Engineer: A glutamine on a strand of the target sits between a helix and a loop, at the heart of this site. The target is a DUF732 domain-containing protein from Nostocales, possibly just one domain of it.

Its sequence is: MNKKQLWATALTTPIFALSVLASLTQPSTASSLNIACNTNASTPTVIATVTEDRTAKNITILNFLSQYFSPEDAVQNCQKTAKVLQHLYNTNYANYLTNDKLNSQPVVCAVERRGIDCNHDSAQILFTLNPTANSSQALYEMLGSDFKQAQPPDARTVSRIYSEIKPRKSWWFF

The starting nanobody is: QVQLVETGGGLVQPGGSLRLSCTASGFDFSFFNMTWYRQAPGKQRELVAVINDDGTITNYTDSVRGRFTISRDNTKNMVYLQMNSLKPEDTAVYYCNVWFSGSWGQGTQVTVSS

Here is the predicted structure of the unmutated complex.
Amino acid sequence: MNKKQLWATALTTPIFALSVLASLTQPSTASSLNIACNTNASTPTVIATVTEDRTAKNITILNFLSQYFSPEDAVQNCQKTAKVLQHLYNTNYANYLTNDKLNSQPVVCAVERRGIDCNHDSAQILFTLNPTANSSQALYEMLGSDFKQAQPPDARTVSRIYSEIKPRKSWWFF
Amino acid sequence: QVQLVETGGGLVQPGGSLRLSCTASGFDFSFFNMTWYRQAPGKQRELVAVINDDGTITNYTDSVRGRFTISRDNTKNMVYLQMNSLKPEDTAVYYCNVWFSGSWGQGTQVTVSS
């Protein structure tokens, strides 16, 4: 066997593999995720703006509906929720939204995984609802269309729903 | 970076009281739930109390309910634990926390003994 052919093949292959790995580790296209409360419409709305390669996409997370909030409370809760959600996304803790009732107070919280309730030590309460509100129905109605489960919650059963709010690959098409 | 500093521990007789304080920095304190945990020698760290952003919702582990009170002052970035009717089983190092902190403070030792 020819020494030149054996060493040439072996040397070029490892060098190219290392070069490909270095190319795979080069800085990727800049992307960003900004969570803000939009108050320009009559319904304050928490919107995720996803930017990649100069293209932007808006994704509605929550609508602060007038049936659940006074106008002042809707704006305040929308603004606070957007800031908290921005932090959860920045730290990779934006996993699920769920509903609960704590000390007779209906609430919506962010949680790490399905099965965790708002009473858990890793849960972050986002906002409260009027004491008479059905919290699972409220969360379902408030969710943006991308986050709603297929069927509304059944009021006759245990009414806790989970909406996965993790970034999805479909958020970025750039 | 999140920093959490616990103070106010000490030695107290059964039935006595202590007030713990936690100074928090490195995050938007007023937006987040805060927690107290404790760890007794040879045991796992356990949840004691939780308080939401404006203090309107609190919760406690069963063994401290009615004896301990969690509170906060968002103007000072502080969370408190008022501990009344202390029992020897309350002896532990007490920690405050925010769930995304990634690390624990040094804690404050509470010792309840006759």
């Amino acid at each position: 066997m020819n020494k030149k052919q054996l060493w040439a093949t072996a040397l070029t292959t490892p060098i190219f593999a290392l070069s490909v790995l270095a190319s795979l580790t080069q800085p990727s296209t800049a992307s960003s995720l900004n969570i803000a409360c939009n108050t320009n419409a009559s319904t304050p709305t928490v919107i995720a703006t996803v930017t990649e390669d100069r293209t932007a996409k808006n994704i509605t997370i929550l609508n602060f509906l007038s049936q659940y909030f006074s106008p002042e409370d809707a704006v305040q809760n929308c603004q606070k929720t957007a800031k908290v959600l921005q932090h959860l996304y920045n730290t990779n803790y934006a996993n699920y939204l769920t509903n609960d009732k704590l000390n007779s107070q209906p609430v919506v919280c962010a949680v790490e995984r399905r099965g965790i309730d708002c009473n858990h030590d890793s849960a972050q309460i986002l906002f409260t609802l009027n004491p008479t509100a059905n919290s699972s129905q409220a969360l379902y109605e408030m969710l943006g269309s991308d986050f709603k489960q297929a069927q509304p919650p059944d009021a006759r059963t245990v009414s806790r729903i989970y909406s996965e709010i993790k970034p999805r690959k479909s958020w970025w098409f750039f | 970076q999140v920093q959490l500093v616990e103070t106010g521990g000490g030695l107290v007789q059964p039935g006595g009281s202590l007030r713990l304080s936690c100074t928090a920095s490195g995050f938007d304190f007023s937006f987040f739930n805060m927690t107290w945990y404790r760890q007794a020698p040879g045991k796992q760290r356990e949840l004691v109390a939780v308080i939401n952003d404006d203090g309107t919702i609190t919760n406690y582990t069963d063994s401290v309910r009615g004896r301990f009170t969690i509170s906060r002052d968002n103007t000072k970035n502080m969370v408190y634990l008022q501990m009344n009717s202390l029992k020897p089983e309350d002896t532990a190092v007490y920690y405050c926390n925010v769930w995304f902190s990634g690390s624990w403070g040094q804690g404050t030792q509470v010792t309840v003994s006759s």

Analyst: That glutamine is Q124, numbering sequentially along each chain rather than by an antibody scheme. The nanobody's CDR1 lies against it and the helix, CDR2 reaches the strands and loops, and CDR3 meets the region around target Y93. Every structure and effect on binding here is computed, not measured.

Engineer: What does I57N do in CDR2?

Analyst: It is predicted to weaken binding. Binder I57 rests against target L102 and I125, whereas asparagine only grazes target N103. The pose shifts, and binder N33 loses a hydrogen bond to target Q124. A polar amide probably suits this hydrophobic patch poorly, so the starting design remains the parent, the best so far.

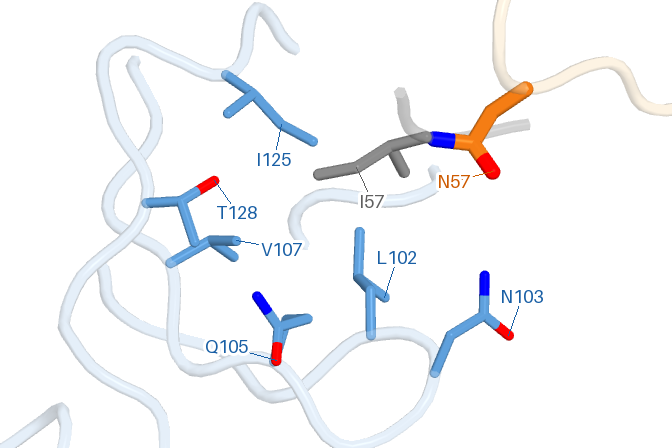
I57N is shown near target L102, N103 and I125, with the old side chain gray, the new one orange and target residues blue. The close-ups each come from a single predicted structure, whose polar contacts are dashed; a bond that most other predictions lack is treated as absent in the text.

Engineer: And N33A, in CDR1?

Analyst: The modelled interaction gets much weaker, and the mutant has no reliable placement. In the parent, N33 hydrogen-bonds to the backbone of target A123, and to target Q124 through both its side chain and backbone. Alanine has no amide, which likely undoes this network. N33 stays.

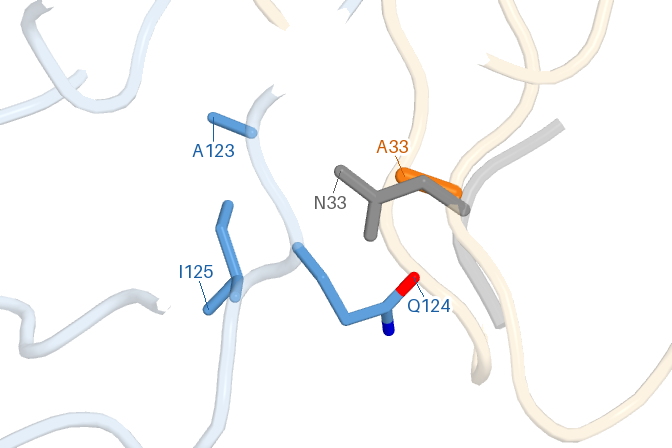
N33A is shown beside target A123, Q124 and I125.

Engineer: What about its neighbor, with F32A?

Analyst: That is predicted to destabilize the complex severely. The parent's F32 ring lies against target H87 and Q124, bridging helix and strand. The mutant's pose is too uncertain to interpret, but a methyl group presumably cannot fill that space.

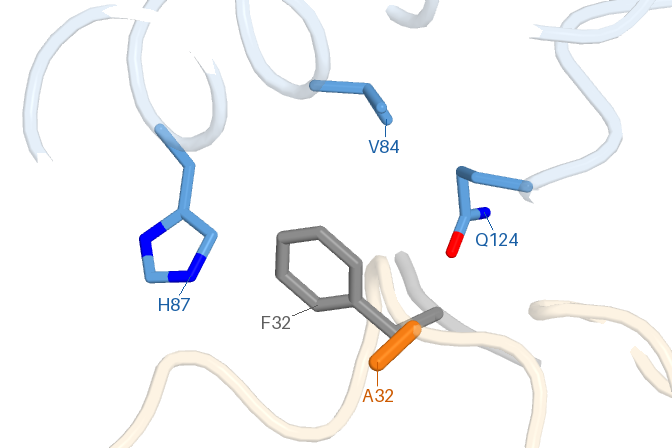
F32A is shown with target V84, H87 and Q124.

Engineer: How does F32S compare with the parent?

Analyst: Predicted binding is far weaker, again without a trustworthy pose. A hydroxyl could in principle hydrogen-bond to target H87 or Q124, but it seems no replacement for a broad aromatic face. The parent keeps F32.

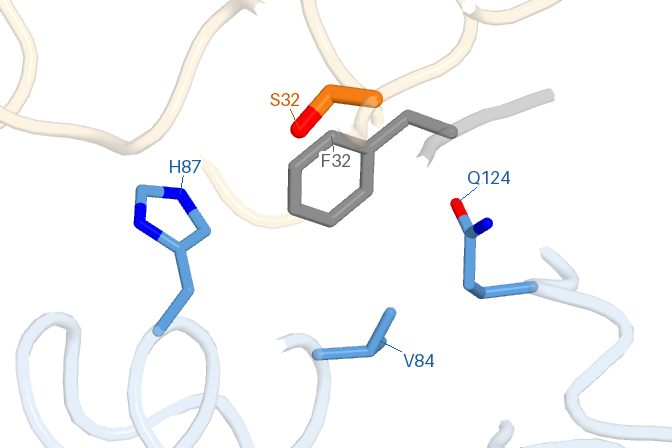
F32S is shown with target V84, H87 and Q124.

Engineer: What happens with I57W?

Analyst: The modelled interaction gets weaker. Tryptophan leaves target L102 and I125 and leans on target N119 instead. Binder W99 gains contact with target E112 and A123, yet isoleucine is retained. Since asparagine also falls short, the patch seems to need a hydrophobic side chain of suitable shape.

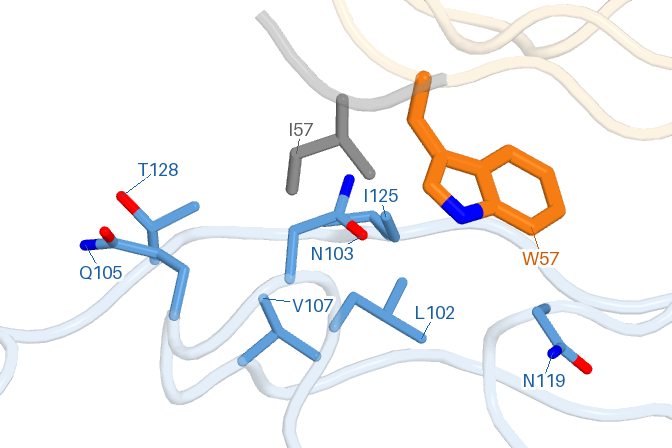
I57W is shown among target L102, N119 and I125.

Engineer: And N33L+F100L, spanning CDR1 and CDR3?

Analyst: The pair is predicted to weaken binding greatly, and no dependable complex emerges. Leucine is close to asparagine in size but cannot make its side-chain hydrogen bonds. At binder position 100, it removes the ring that meets target H87 and Y93. The N33A result makes position 33 a suspect, but the effects cannot be separated. Neither substitution is kept.

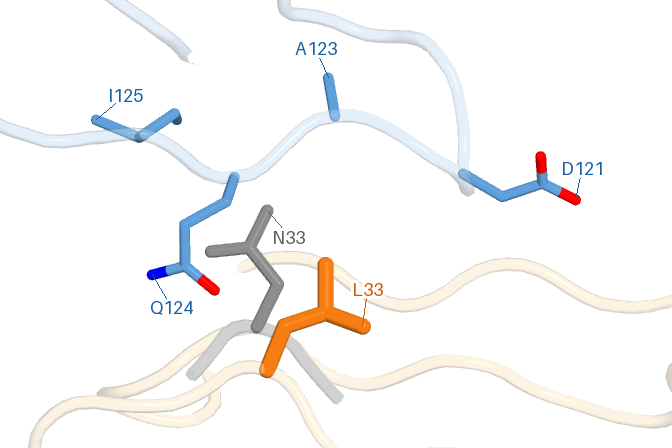
N33L is shown near target D121, A123, Q124 and I125.

Engineer: What does F31L do in CDR1?

Analyst: It is predicted to stabilize the complex substantially. F31 lies against K83 and V84 on the target helix, while leucine contacts K80 and K83 and keeps the backbone hydrogen bond to target Q124. Binder W99 also gains contact with target A110, V111 and E112. Leucine may nestle better along the lysines' hydrocarbon stems, letting the nanobody settle. This mutant becomes the parent.

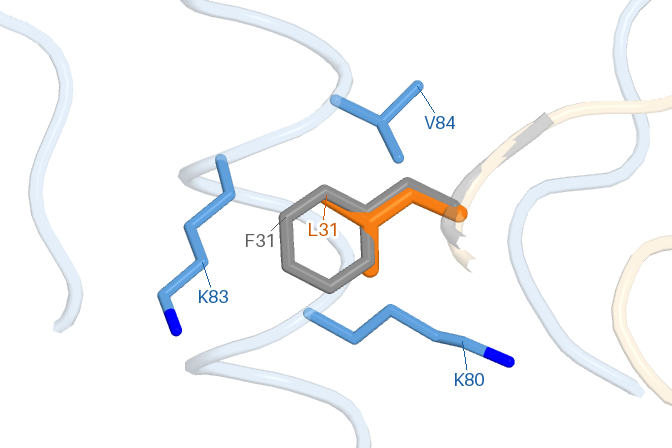
F31L is shown against target K80, K83 and V84.

Engineer: From there, what about L31I+D53E?

Analyst: The modelled interaction becomes far weaker. Isoleucine contacts target K83 and V84 rather than K80, and the backbone bond to target Q124 disappears. In CDR2, D53 forms a salt bridge with target K80, but the longer glutamate merely brushes K80 and I125. Branching and reach may both matter even in such conservative substitutions, though neither can be blamed alone. Both are dropped.

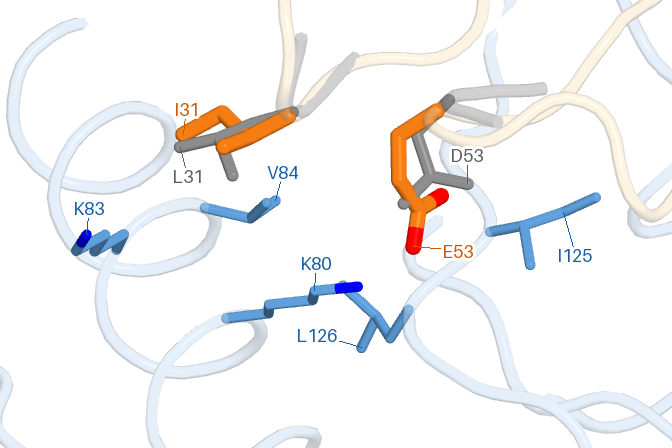
L31I+D53E is shown with target K80, K83, V84 and I125.

Engineer: How does F27Q+I57L fare?

Analyst: It is predicted to destabilize the complex. Binder F27, in CDR1, has no consistent contact with the target, and glutamine there adds a hydrogen bond to target H87. L57 keeps target L102 and I125 and adds Q105. These contacts do not explain the decline, and either substitution could be responsible. The parent is unchanged.

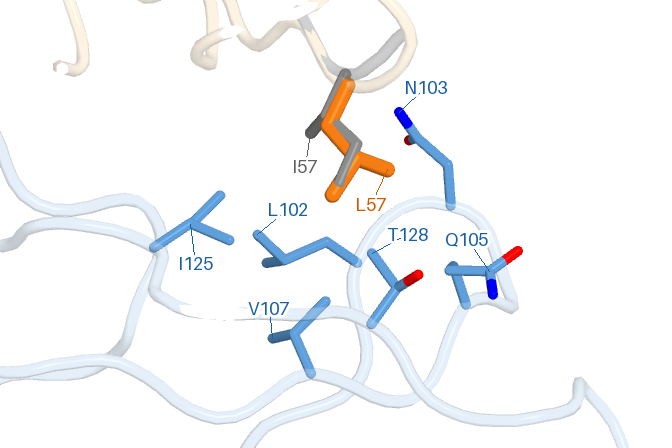
I57L is shown near target L102, Q105 and I125.

Engineer: What is the effect of F100W in CDR3?

Analyst: The modelled interaction gets stronger. Tryptophan keeps phenylalanine's contacts with target H87 and Y93 and also reaches target L88. Its larger ring system probably covers this hydrophobic corner more fully, even though binder W99 loses touch with target A110 and V111. The parent now carries F31L+F100W.

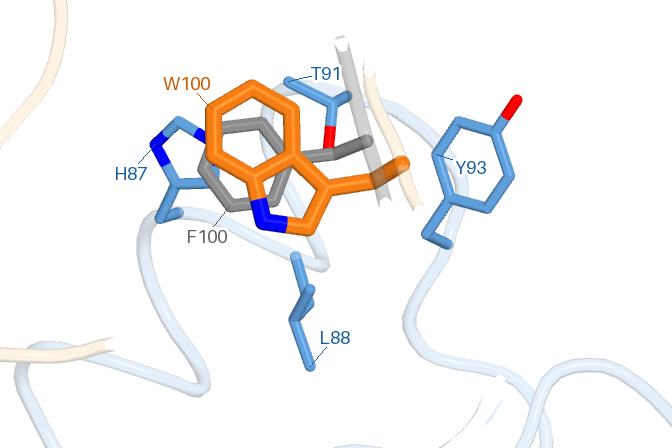
F100W is shown with target H87, L88, T91 and Y93.

Engineer: And L31F on that parent?

Analyst: Restoring phenylalanine is predicted to weaken binding sharply. It touches the same target residues as leucine, K80 and K83, and keeps the backbone bond to target Q124. Framework Y37 loses its hydrogen bond to target D121, but the contacts hardly account for so large an effect. Leucine is favored with either ring at position 100, and it stays.

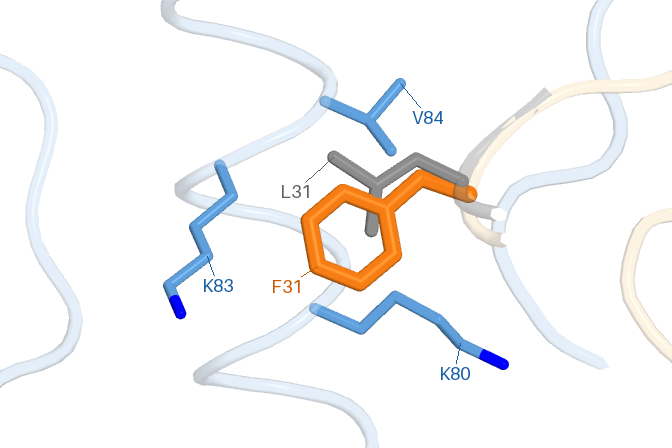
L31F is shown against target K80, K83 and V84.

Engineer: What about F32L+N52D?

Analyst: That is predicted to destabilize the complex heavily, leaving its arrangement uncertain. F32L removes the ring next to target H87 and Q124. N52D, in CDR2, puts a negative charge where neutral asparagine rests on hydrophobic target I125. Either could be costly, and neither is carried forward.

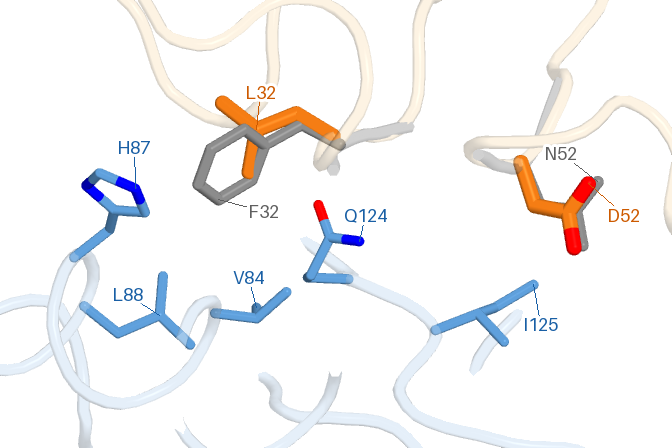
F32L+N52D is shown with target V84, H87, Q124 and I125.

Engineer: And N52S+W100Y?

Analyst: Predicted binding is much weaker. The shorter serine scarcely reaches target I125. Tyrosine still contacts target H87 and Y93 and forms hydrogen bonds with both, but it loses target L88. The new bonds apparently fail to repay the lost packing, although each substitution's share is unknown. The parent stands.

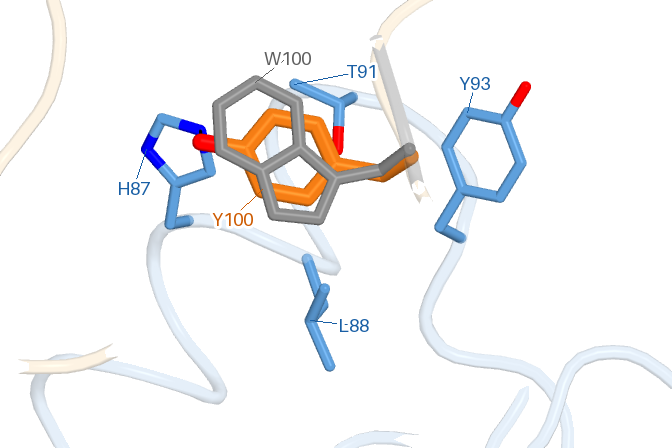
W100Y is shown with target H87, L88, T91 and Y93.

Engineer: What does V50T+N59Y do in CDR2?

Analyst: The pair is predicted to strengthen binding. N59 contacts and hydrogen-bonds to target N119. Tyrosine instead lies against target L102 and N119 and hydrogen-bonds to the backbone of target C118 and H120, while binder I57 gains target T128. V50 only skims target N119, and threonine makes no lasting contact. Y59 looks the likelier contributor, but nothing isolates it. Binder Y37 loses its hydrogen bond to target D121 here too, so that bond seems dispensable. Both substitutions join the parent.

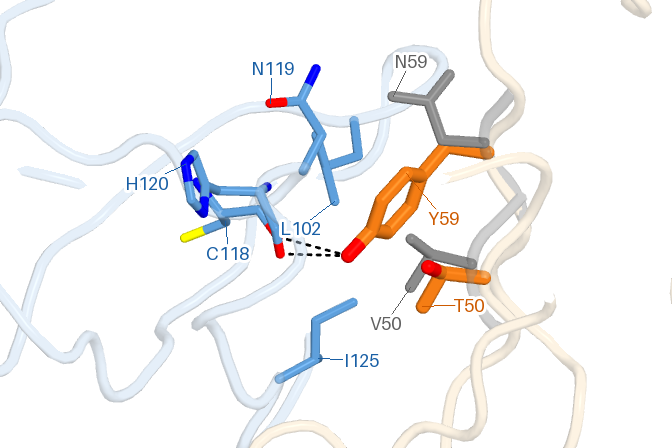
V50T+N59Y is shown near target L102, C118, N119 and H120.

Engineer: How about F32L by itself?

Analyst: The modelled interaction gets much weaker. In this parent, F32 contacts target V84, H87 and Q124, and leucine loses H87. Binder L31 also loses its backbone bond to target Q124, and binder W99 slips off target L88. Taken with alanine and serine, this suggests that the ring both reaches the histidine and positions its neighbors. F32 stays.

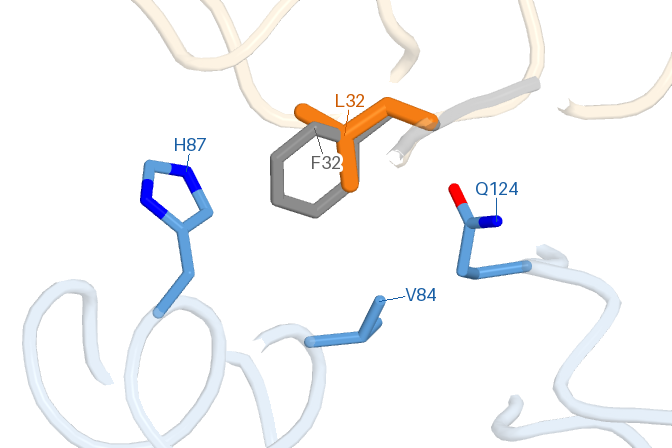
F32L is shown with target V84, H87 and Q124.

Engineer: Which design comes out best overall?

Analyst: The one carrying F31L+V50T+N59Y+F100W. It is predicted to bind far more strongly than the starting nanobody, and its interface is modelled with confidence.

Its sequence is: QVQLVETGGGLVQPGGSLRLSCTASGFDFSLFNMTWYRQAPGKQRELVATINDDGTITYYTDSVRGRFTISRDNTKNMVYLQMNSLKPEDTAVYYCNVWWSGSWGQGTQVTVSS

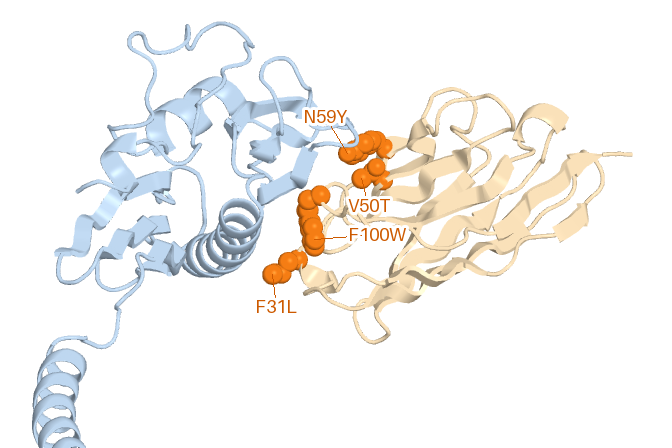
The whole final complex is shown with the target pale blue, the binder pale orange and the side chains that differ from the start as orange spheres.

Engineer: So what does this target want from a binder?

Analyst: The predictions favor an interface centered on target Q124, held by the binder's N33 amide, L31 backbone and W99, although W99 itself is never varied. Along the target helix, they favor leucine at binder position 31, phenylalanine at 32, and tryptophan at 100 to span target H87, L88 and Y93. In CDR2, they favor isoleucine at 57 against target L102 and I125, and tyrosine at 59, alongside T50, reaching the backbone of the target loop. N52 beside target I125 and D53 facing target K80 are worth keeping, though their replacements appear only in pairs.

The predictions argue against losing the ring at binder position 32 or the amide at 33, against phenylalanine at 31, and against a polar or oversized side chain at 57. They also caution against counting on extra hydrogen bonds when close hydrophobic packing is given up.